# Reading an Interface on a RIO1 Family Kinase, One Mutation at a Time

The target is a RIO1 family regulatory kinase/ATPase from Escherichia, and the binder is a 76-residue minibinder made of three helices. The structures and effects described here are computed by a prediction model, not measured, and may not reflect real binding.

Target sequence: MIYPPPCIGRGLAGEVFKDPDNPGYVIKRYNKANSSDAQKECHLFNTYYGEGSAELFTEKEHTCLRMLEVPGVPLTRLSQFPENANKMFLDMIIDMGESKIIHGDLHMGNILFDEQNNRFWPIDFSNSYEHYYSLDKNSKLFVNEMADREFCSILKSLRENAISNI

Starting binder sequence: MDFDEYLEKKEERKKKRRKKVKKIIKILKEIFDEILEYIDDNDGDDDDDDKLLRTFYKLVIDIVFSPDDKKEKKKK

Modelled complex:
Amino acid sequence: MIYPPPCIGRGLAGEVFKDPDNPGYVIKRYNKANSSDAQKECHLFNTYYGEGSAELFTEKEHTCLRMLEVPGVPLTRLSQFPENANKMFLDMIIDMGESKIIHGDLHMGNILFDEQNNRFWPIDFSNSYEHYYSLDKNSKLFVNEMADREFCSILKSLRENAISNI
Amino acid sequence: MDFDEYLEKKEERKKKRRKKVKKIIKILKEIFDEILEYIDDNDGDDDDDDKLLRTFYKLVIDIVFSPDDKKEKKKK
Repeated sequence: MIYPPPCIGRGLAGEVFKDPDNPGYVIKRYNKANSSDAQKECHLFNTYYGEGSAELFTEKEHTCLRMLEVPGVPLTRLSQFPENANKMFLDMIIDMGESKIIHGDLHMGNILFDEQNNRFWPIDFSNSYEHYYSLDKNSKLFVNEMADREFCSILKSLRENAISNI
Repeated sequence: MDFDEYLEKKEERKKKRRKKVKKIIKILKEIFDEILEYIDDNDGDDDDDDKLLRTFYKLVIDIVFSPDDKKEKKKK
């Protein structure tokens, strides 16, 4: 088989596809202009999901990130949300904060509903911040203002759609 | 290792991390429920609701994003 596997996600930094040789893993192949971002994304994924959940490698001169396939369906694809969606979202935010991570690009398409574990999981740490507590005061305020607007926006979406399905 | 094994390890690390702040996180979740009930029950405008939620978010971040400069040990 000679052609690449189908792309399952695409961002500014690169393409994501299932790893045919490692079931349960996905590979993000970085564009050459963005390969310097790969180490940060790998580190943040391992920080949140656990050491060994992601690793960098090079294939045909492309920087690649193999990472655990996070289970679930993006919130954008759900016809209805679970009853406890608002609290599941807060739990996710608290859990990220305890790992010292601000997501940086949080929206309904970057949150997966894992029905089996009854959890929300964040994906795509390409714009995430670690060590923001070491940033100067103005930078901290800027990052927090973006994140608090994302928090409100997602909560509005969760509340509106949960009500509309009942 | 599959996702369920990573999840189990993640939950174990979370329990260790939360020993000292477990009560505070419980209170935050209770405040969150009261805020959402207030918003649902009242005819406040969207700007007031947004301000309340953004204020709550900042409280959450202040509590869980503690700076830990004291844990960086100086060499003796």

How does the starting design sit? In the model, helix 1 of the binder lays F3, Y6, L7 and K10 over the target's Y48, Y49, G52, P71 and W121. Helix 2 runs along target helices, with F32 on N86, L90 and L155, and L36 on N86. Helix 3 places L53, R54, F56 and Y57 near A147, D148, F151, C152 and L155, while V64 and F65 reach G97 and K100.

Each round mutates the incumbent, the best design so far, which at first is the starting design.

## 1. I39->Q with R54->M

Do I39->Q and R54->M, made together, reduce how well the binder is predicted to hold onto the target?

Yes, the predicted hold is much reduced, and the incumbent stays. On helix 2, I39 only grazes the target's R159, and Q39 finds no lasting partner. On helix 3, R54 lies against D148, R149 and C152; M54 keeps D148 and C152 and adds F151. Nearby, Y57 loses A147 and D148. These contacts don't account for so large a drop, and the two mutations can't be separated.

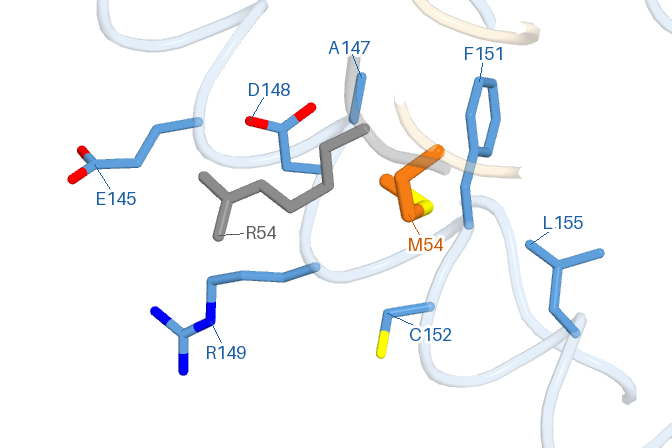
Close-up of R54->M, with the old side chain gray, the new one orange and target residues including D148, R149, F151 and C152 in blue. In every panel, a dashed line is a polar contact in that particular model; the text goes by what most predictions agree on, which may be fewer bonds.

## 2. Y57->R

Does Y57->R weaken or strengthen the binder's predicted grip on the target?

It strengthens it, so R57 joins the incumbent. On helix 3, Y57 packs against the target's I93, A147, D148 and F151. R57 gives up I93 but keeps the other three, and adds a salt bridge with D148 and a hydrogen bond to N144. The likely reason is charge: a positive side chain suits acidic D148 better than a neutral one.

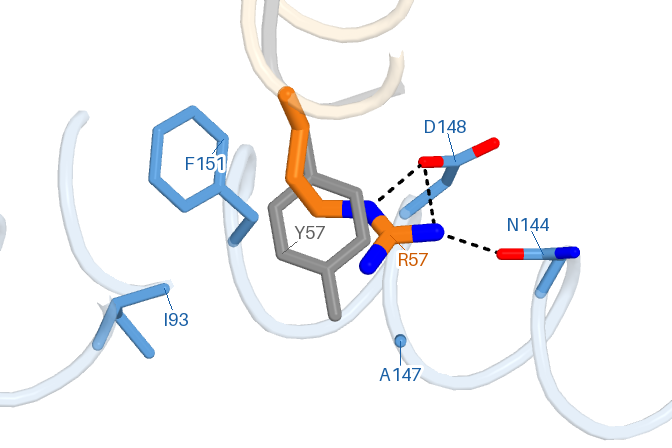
Close-up of Y57->R beside the target's I93, N144, A147, D148 and F151.

## 3. R17->Y with F32->K

Would R17->Y and F32->K together damage the interface between binder and target?

Yes, predicted binding suffers badly, and the incumbent stays. R17, in the loop after helix 1, pairs with the target's E98. F32, on helix 2, fills a spot between N86, L90 and L155. The model can't place either replacement reliably, so the new contacts are unknown. A charged lysine probably fits poorly where an aromatic ring sat beside L90 and L155, but the pair doesn't show which mutation costs more.

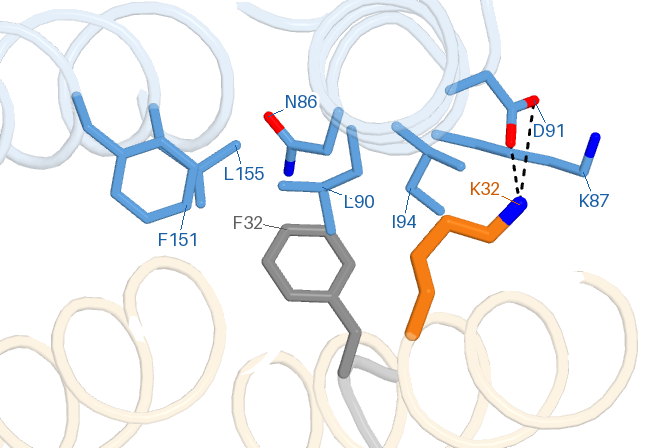
Close-up of F32->K near the target's N86, L90, D91 and L155.

## 4. L36->A

Does L36->A make the predicted binder–target association less stable?

Yes, it is predicted to become less stable, and L36 stays. This helix 2 leucine packs on the target's N86, whereas A36 touches nothing steadily. Alanine is probably too small to cover that surface. Helix 3 gains a salt bridge from D50 to K156 but loses the one from D46, so the rearrangement offers no clear compensation.

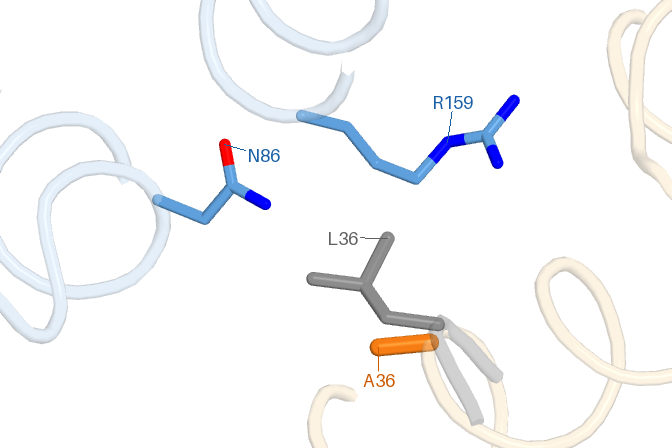
Close-up of L36->A with the target's N86 and R159.

## 5. E11->H

Does E11->H reduce how well the binder is predicted to hold onto the target?

No, the predicted hold is essentially unaffected, and the incumbent keeps E11. On helix 1, E11 forms a salt bridge with the target's R119, and H11 makes no lasting contact. Losing a whole charge pair at no modelled cost suggests that this one contributes little.

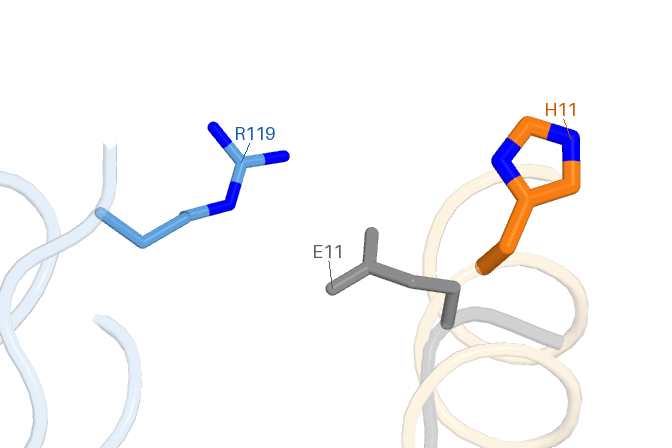
Close-up of E11->H beside the target's R119.

## 6. K10->G with L36->A

Do K10->G and L36->A together weaken or strengthen the predicted grip?

They weaken it greatly, and the incumbent stays. On helix 1, K10's side chain hydrogen-bonds to the backbone of the target's Y48 and packs on Y48 and W121; G10 has no side chain to do either. A36 loses N86, though its backbone now bonds to R159. L36->A alone gave a smaller predicted loss, so K10->G probably adds to the damage, though it is never tried by itself.

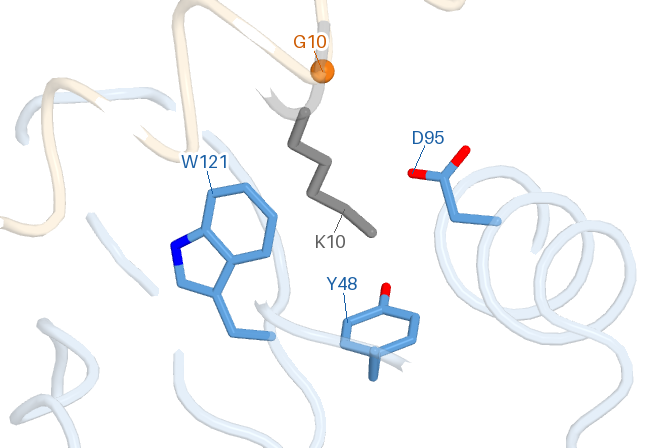
Close-up of K10->G with the target's Y48, D95 and W121.

## 7. R17->Q

Would R17->Q damage the interface between binder and target?

No, predicted binding holds at about the same level, and R17 stays. In the loop after helix 1, R17 packs on the target's E98 and forms a salt bridge with it. Q17 still packs there, and its side chain hydrogen-bonds to E98's backbone. Polar glutamine can plausibly stand in for the lost charge pair.

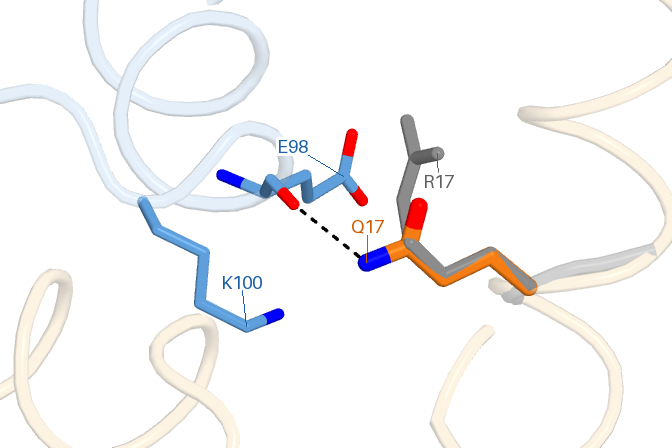
Close-up of R17->Q near the target's E98 and K100.

## 8. R17->W with L53->D

Do R17->W and L53->D together make the predicted association less stable?

Yes, far less stable by prediction, and the incumbent stays. R17 pairs with the target's E98, while L53, on helix 3, sits against F151, C152 and L155. Neither new side chain can be placed with confidence. An acidic group is probably unwelcome on that largely greasy patch, but W17 may share the blame.

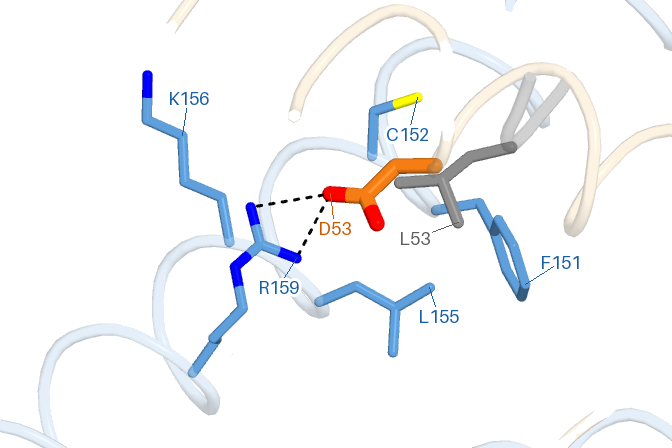
Close-up of L53->D near the target's F151, C152, L155, K156 and R159.

## 9. R54->L with R57->Y

Do R54->L and R57->Y together reduce how well the binder is predicted to hold on?

Yes, the predicted hold is reduced, and both arginines stay. On helix 3, L54 still packs on the target's D148 but drops R54's salt bridge with E145. Y57 packs on A147 and F151 but has no bond to N144 or D148. The loss of positive charge beside two acids fits the result. Restoring Y57 undoes round 2's gain, so the separate cost of L54 remains unclear.

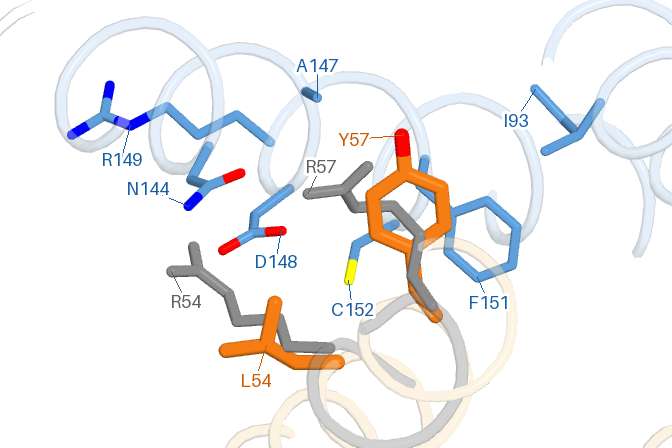
Close-up of R57->Y and R54->L among the target's N144, A147, D148, F151 and C152.

## 10. I61->F

Does I61->F weaken or strengthen the predicted grip?

Neither; the predicted grip is essentially unchanged, and I61 stays. Near the end of helix 3, I61 only brushes the target's Y133, while F61 packs on I102 and Y132. The larger aromatic ring reaches more of the target, yet the model shows no benefit, and the contacts don't say why.

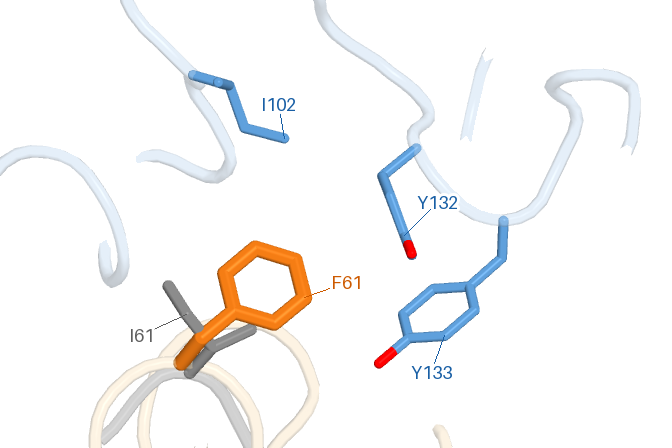
Close-up of I61->F with the target's I102, Y132 and Y133.

## 11. L53->F with V64->I

Would L53->F and V64->I together damage the interface?

No, predicted binding holds about level, and the incumbent stays. On helix 3, F53 keeps the target's F151 and L155 but gives up C152. Farther along, V64 packs on G97; I64 does too, adding E98 and a hydrogen bond from its own backbone to K100. Both swaps preserve greasy character, which probably explains why the pair is tolerated.

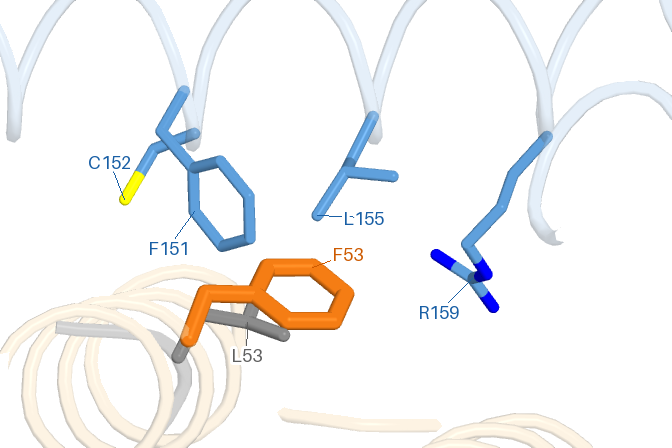
Close-up of L53->F beside the target's F151, C152, L155 and R159.

## 12. R17->K

Does R17->K make the predicted association less stable?

No, its predicted stability is about the same, and R17 stays. K17 loses the packing on the target's E98 and the salt bridge with it, but its side chain hydrogen-bonds to E98's backbone. As with Q17, a polar link to E98 is apparently enough here.

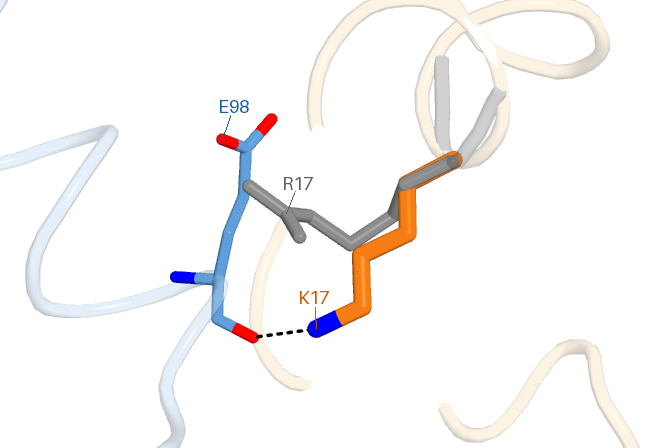
Close-up of R17->K beside the target's E98.

## 13. R57->W

Does R57->W reduce how well the binder is predicted to hold onto the target?

Yes, the predicted hold is reduced, and R57 stays. W57 packs on the target's A147, D148 and F151 and recovers I93, but it loses the salt bridge with D148 and the hydrogen bond to N144. Like Y57, it is aromatic and uncharged, so broad packing probably can't replace the charge pairing at this position.

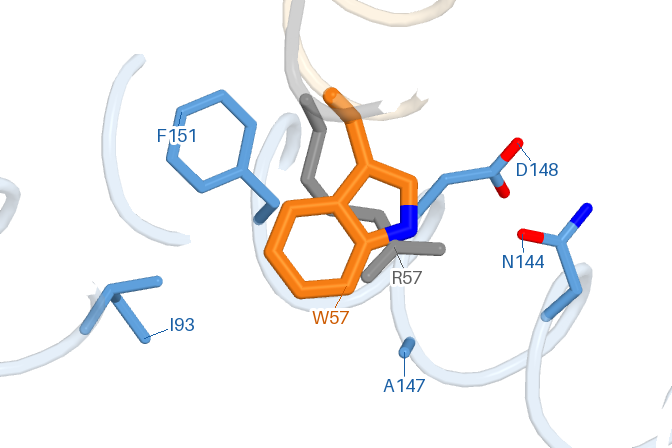
Close-up of R57->W with the target's I93, N144, A147, D148 and F151.

## 14. Y6->V with D68->G

Do Y6->V and D68->G together weaken or strengthen the predicted grip?

They strengthen it, and both join the incumbent. On helix 1, Y6 packs on the target's G50, G52, S53 and L68, and its side chain bonds to G52's backbone. V6 packs on Y49 instead, while the binder's M1 moves onto G50, G52 and S53. The smaller valine may leave room for M1. In the loop after helix 3, D68 has no steady contact and G68 merely grazes K100. The gain belongs to the pair; neither mutation is tested alone.

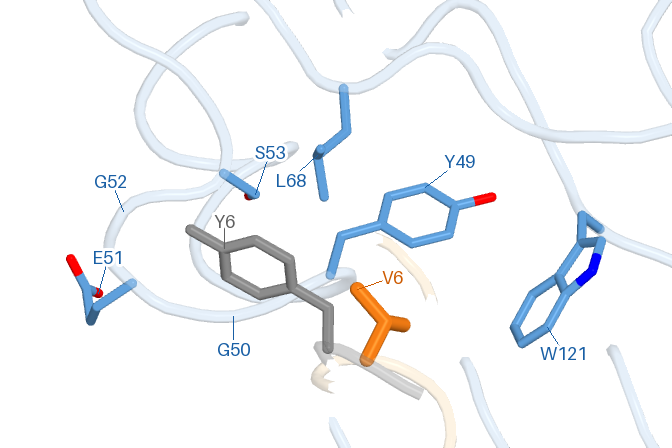
Close-up of Y6->V near the target's Y49, G50, G52, S53 and L68.

## 15. I61->F with V64->S

Would I61->F and V64->S together damage the interface?

No, predicted binding stays about level, and the incumbent is kept. F61 again packs on the target's I102 and Y132. S64 keeps I94 and G97 but loses E98. A small polar side chain seems tolerable at 64, although F61 could be masking a cost.

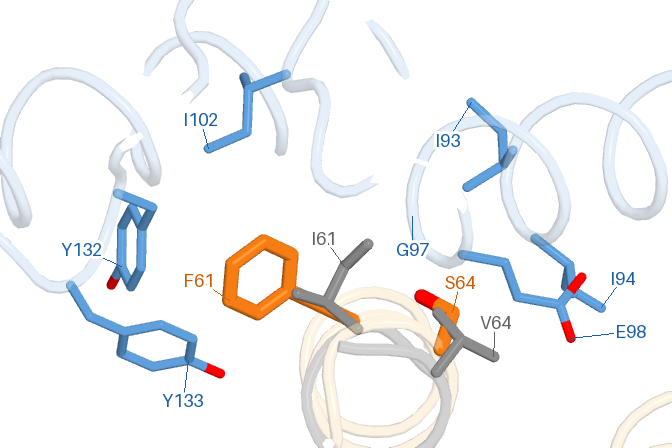
Close-up of V64->S and I61->F with the target's I94, G97, E98, I102 and Y132.

## 16. D4->E with V64->M

Do D4->E and V64->M together make the predicted association less stable?

No, its predicted stability is about the same, and the incumbent stays. On helix 1, residue 4 has no steady target contact as either acid. M64 keeps I94 and G97, loses E98, and gains a hydrogen bond from its backbone to K100, while S66's backbone bond to K100 disappears. That exchange may roughly balance out.

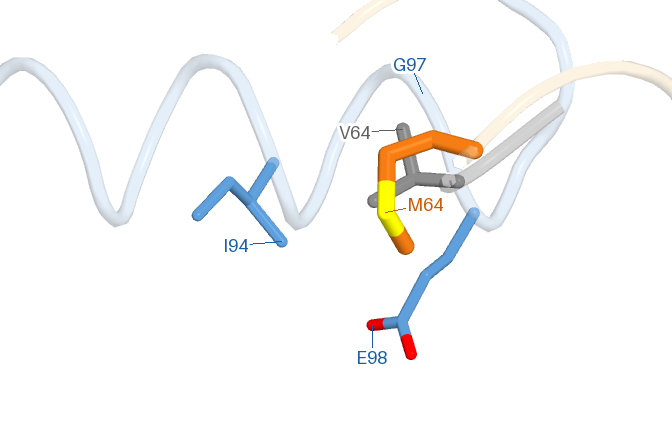
Close-up of V64->M with the target's I94, G97 and E98.

## The best design

The best design is the incumbent from round 14, carrying Y57->R, Y6->V and D68->G. It is predicted to bind far better than the starting design.

Final binder sequence: MDFDEVLEKKEERKKKRRKKVKKIIKILKEIFDEILEYIDDNDGDDDDDDKLLRTFRKLVIDIVFSPGDKKEKKKK

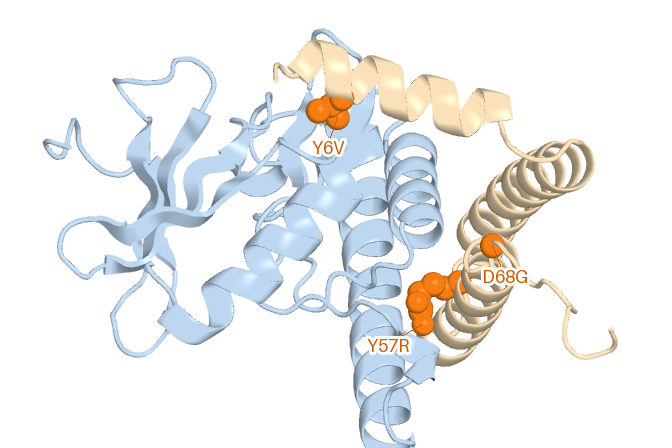
The whole final complex, with the target pale blue, the binder pale orange and the side chains that differ from the start as orange spheres.

## What this target wants from a binder

The predictions favor a positive side chain at 57, facing D148 and N144: arginine outranks both tyrosine and tryptophan there. They favor leucine at 36, where alanine leaves N86 uncovered. Keeping lysine at 10, against Y48 and W121, also looks wise, though glycine was tried only alongside L36->A.

Greasy side chains appear to suit 32 and 53, near L90, F151 and L155. Lysine at 32 and aspartate at 53 each came with a large predicted loss, but always beside a change at 17. Phenylalanine at 53 was tolerated, together with V64->I. At 54, both greasy replacements came in losing pairs, so arginine is the cautious choice.

Valine at 6 with glycine at 68 is favored as a pair. Elsewhere there is more freedom: glutamine or lysine serves at 17, histidine at 11 and phenylalanine at 61, while 64 accepted several side chains in paired tests. The predictions therefore warn against two habits: trading a well-matched charge for bulk, and assuming that every added contact or salt bridge improves binding.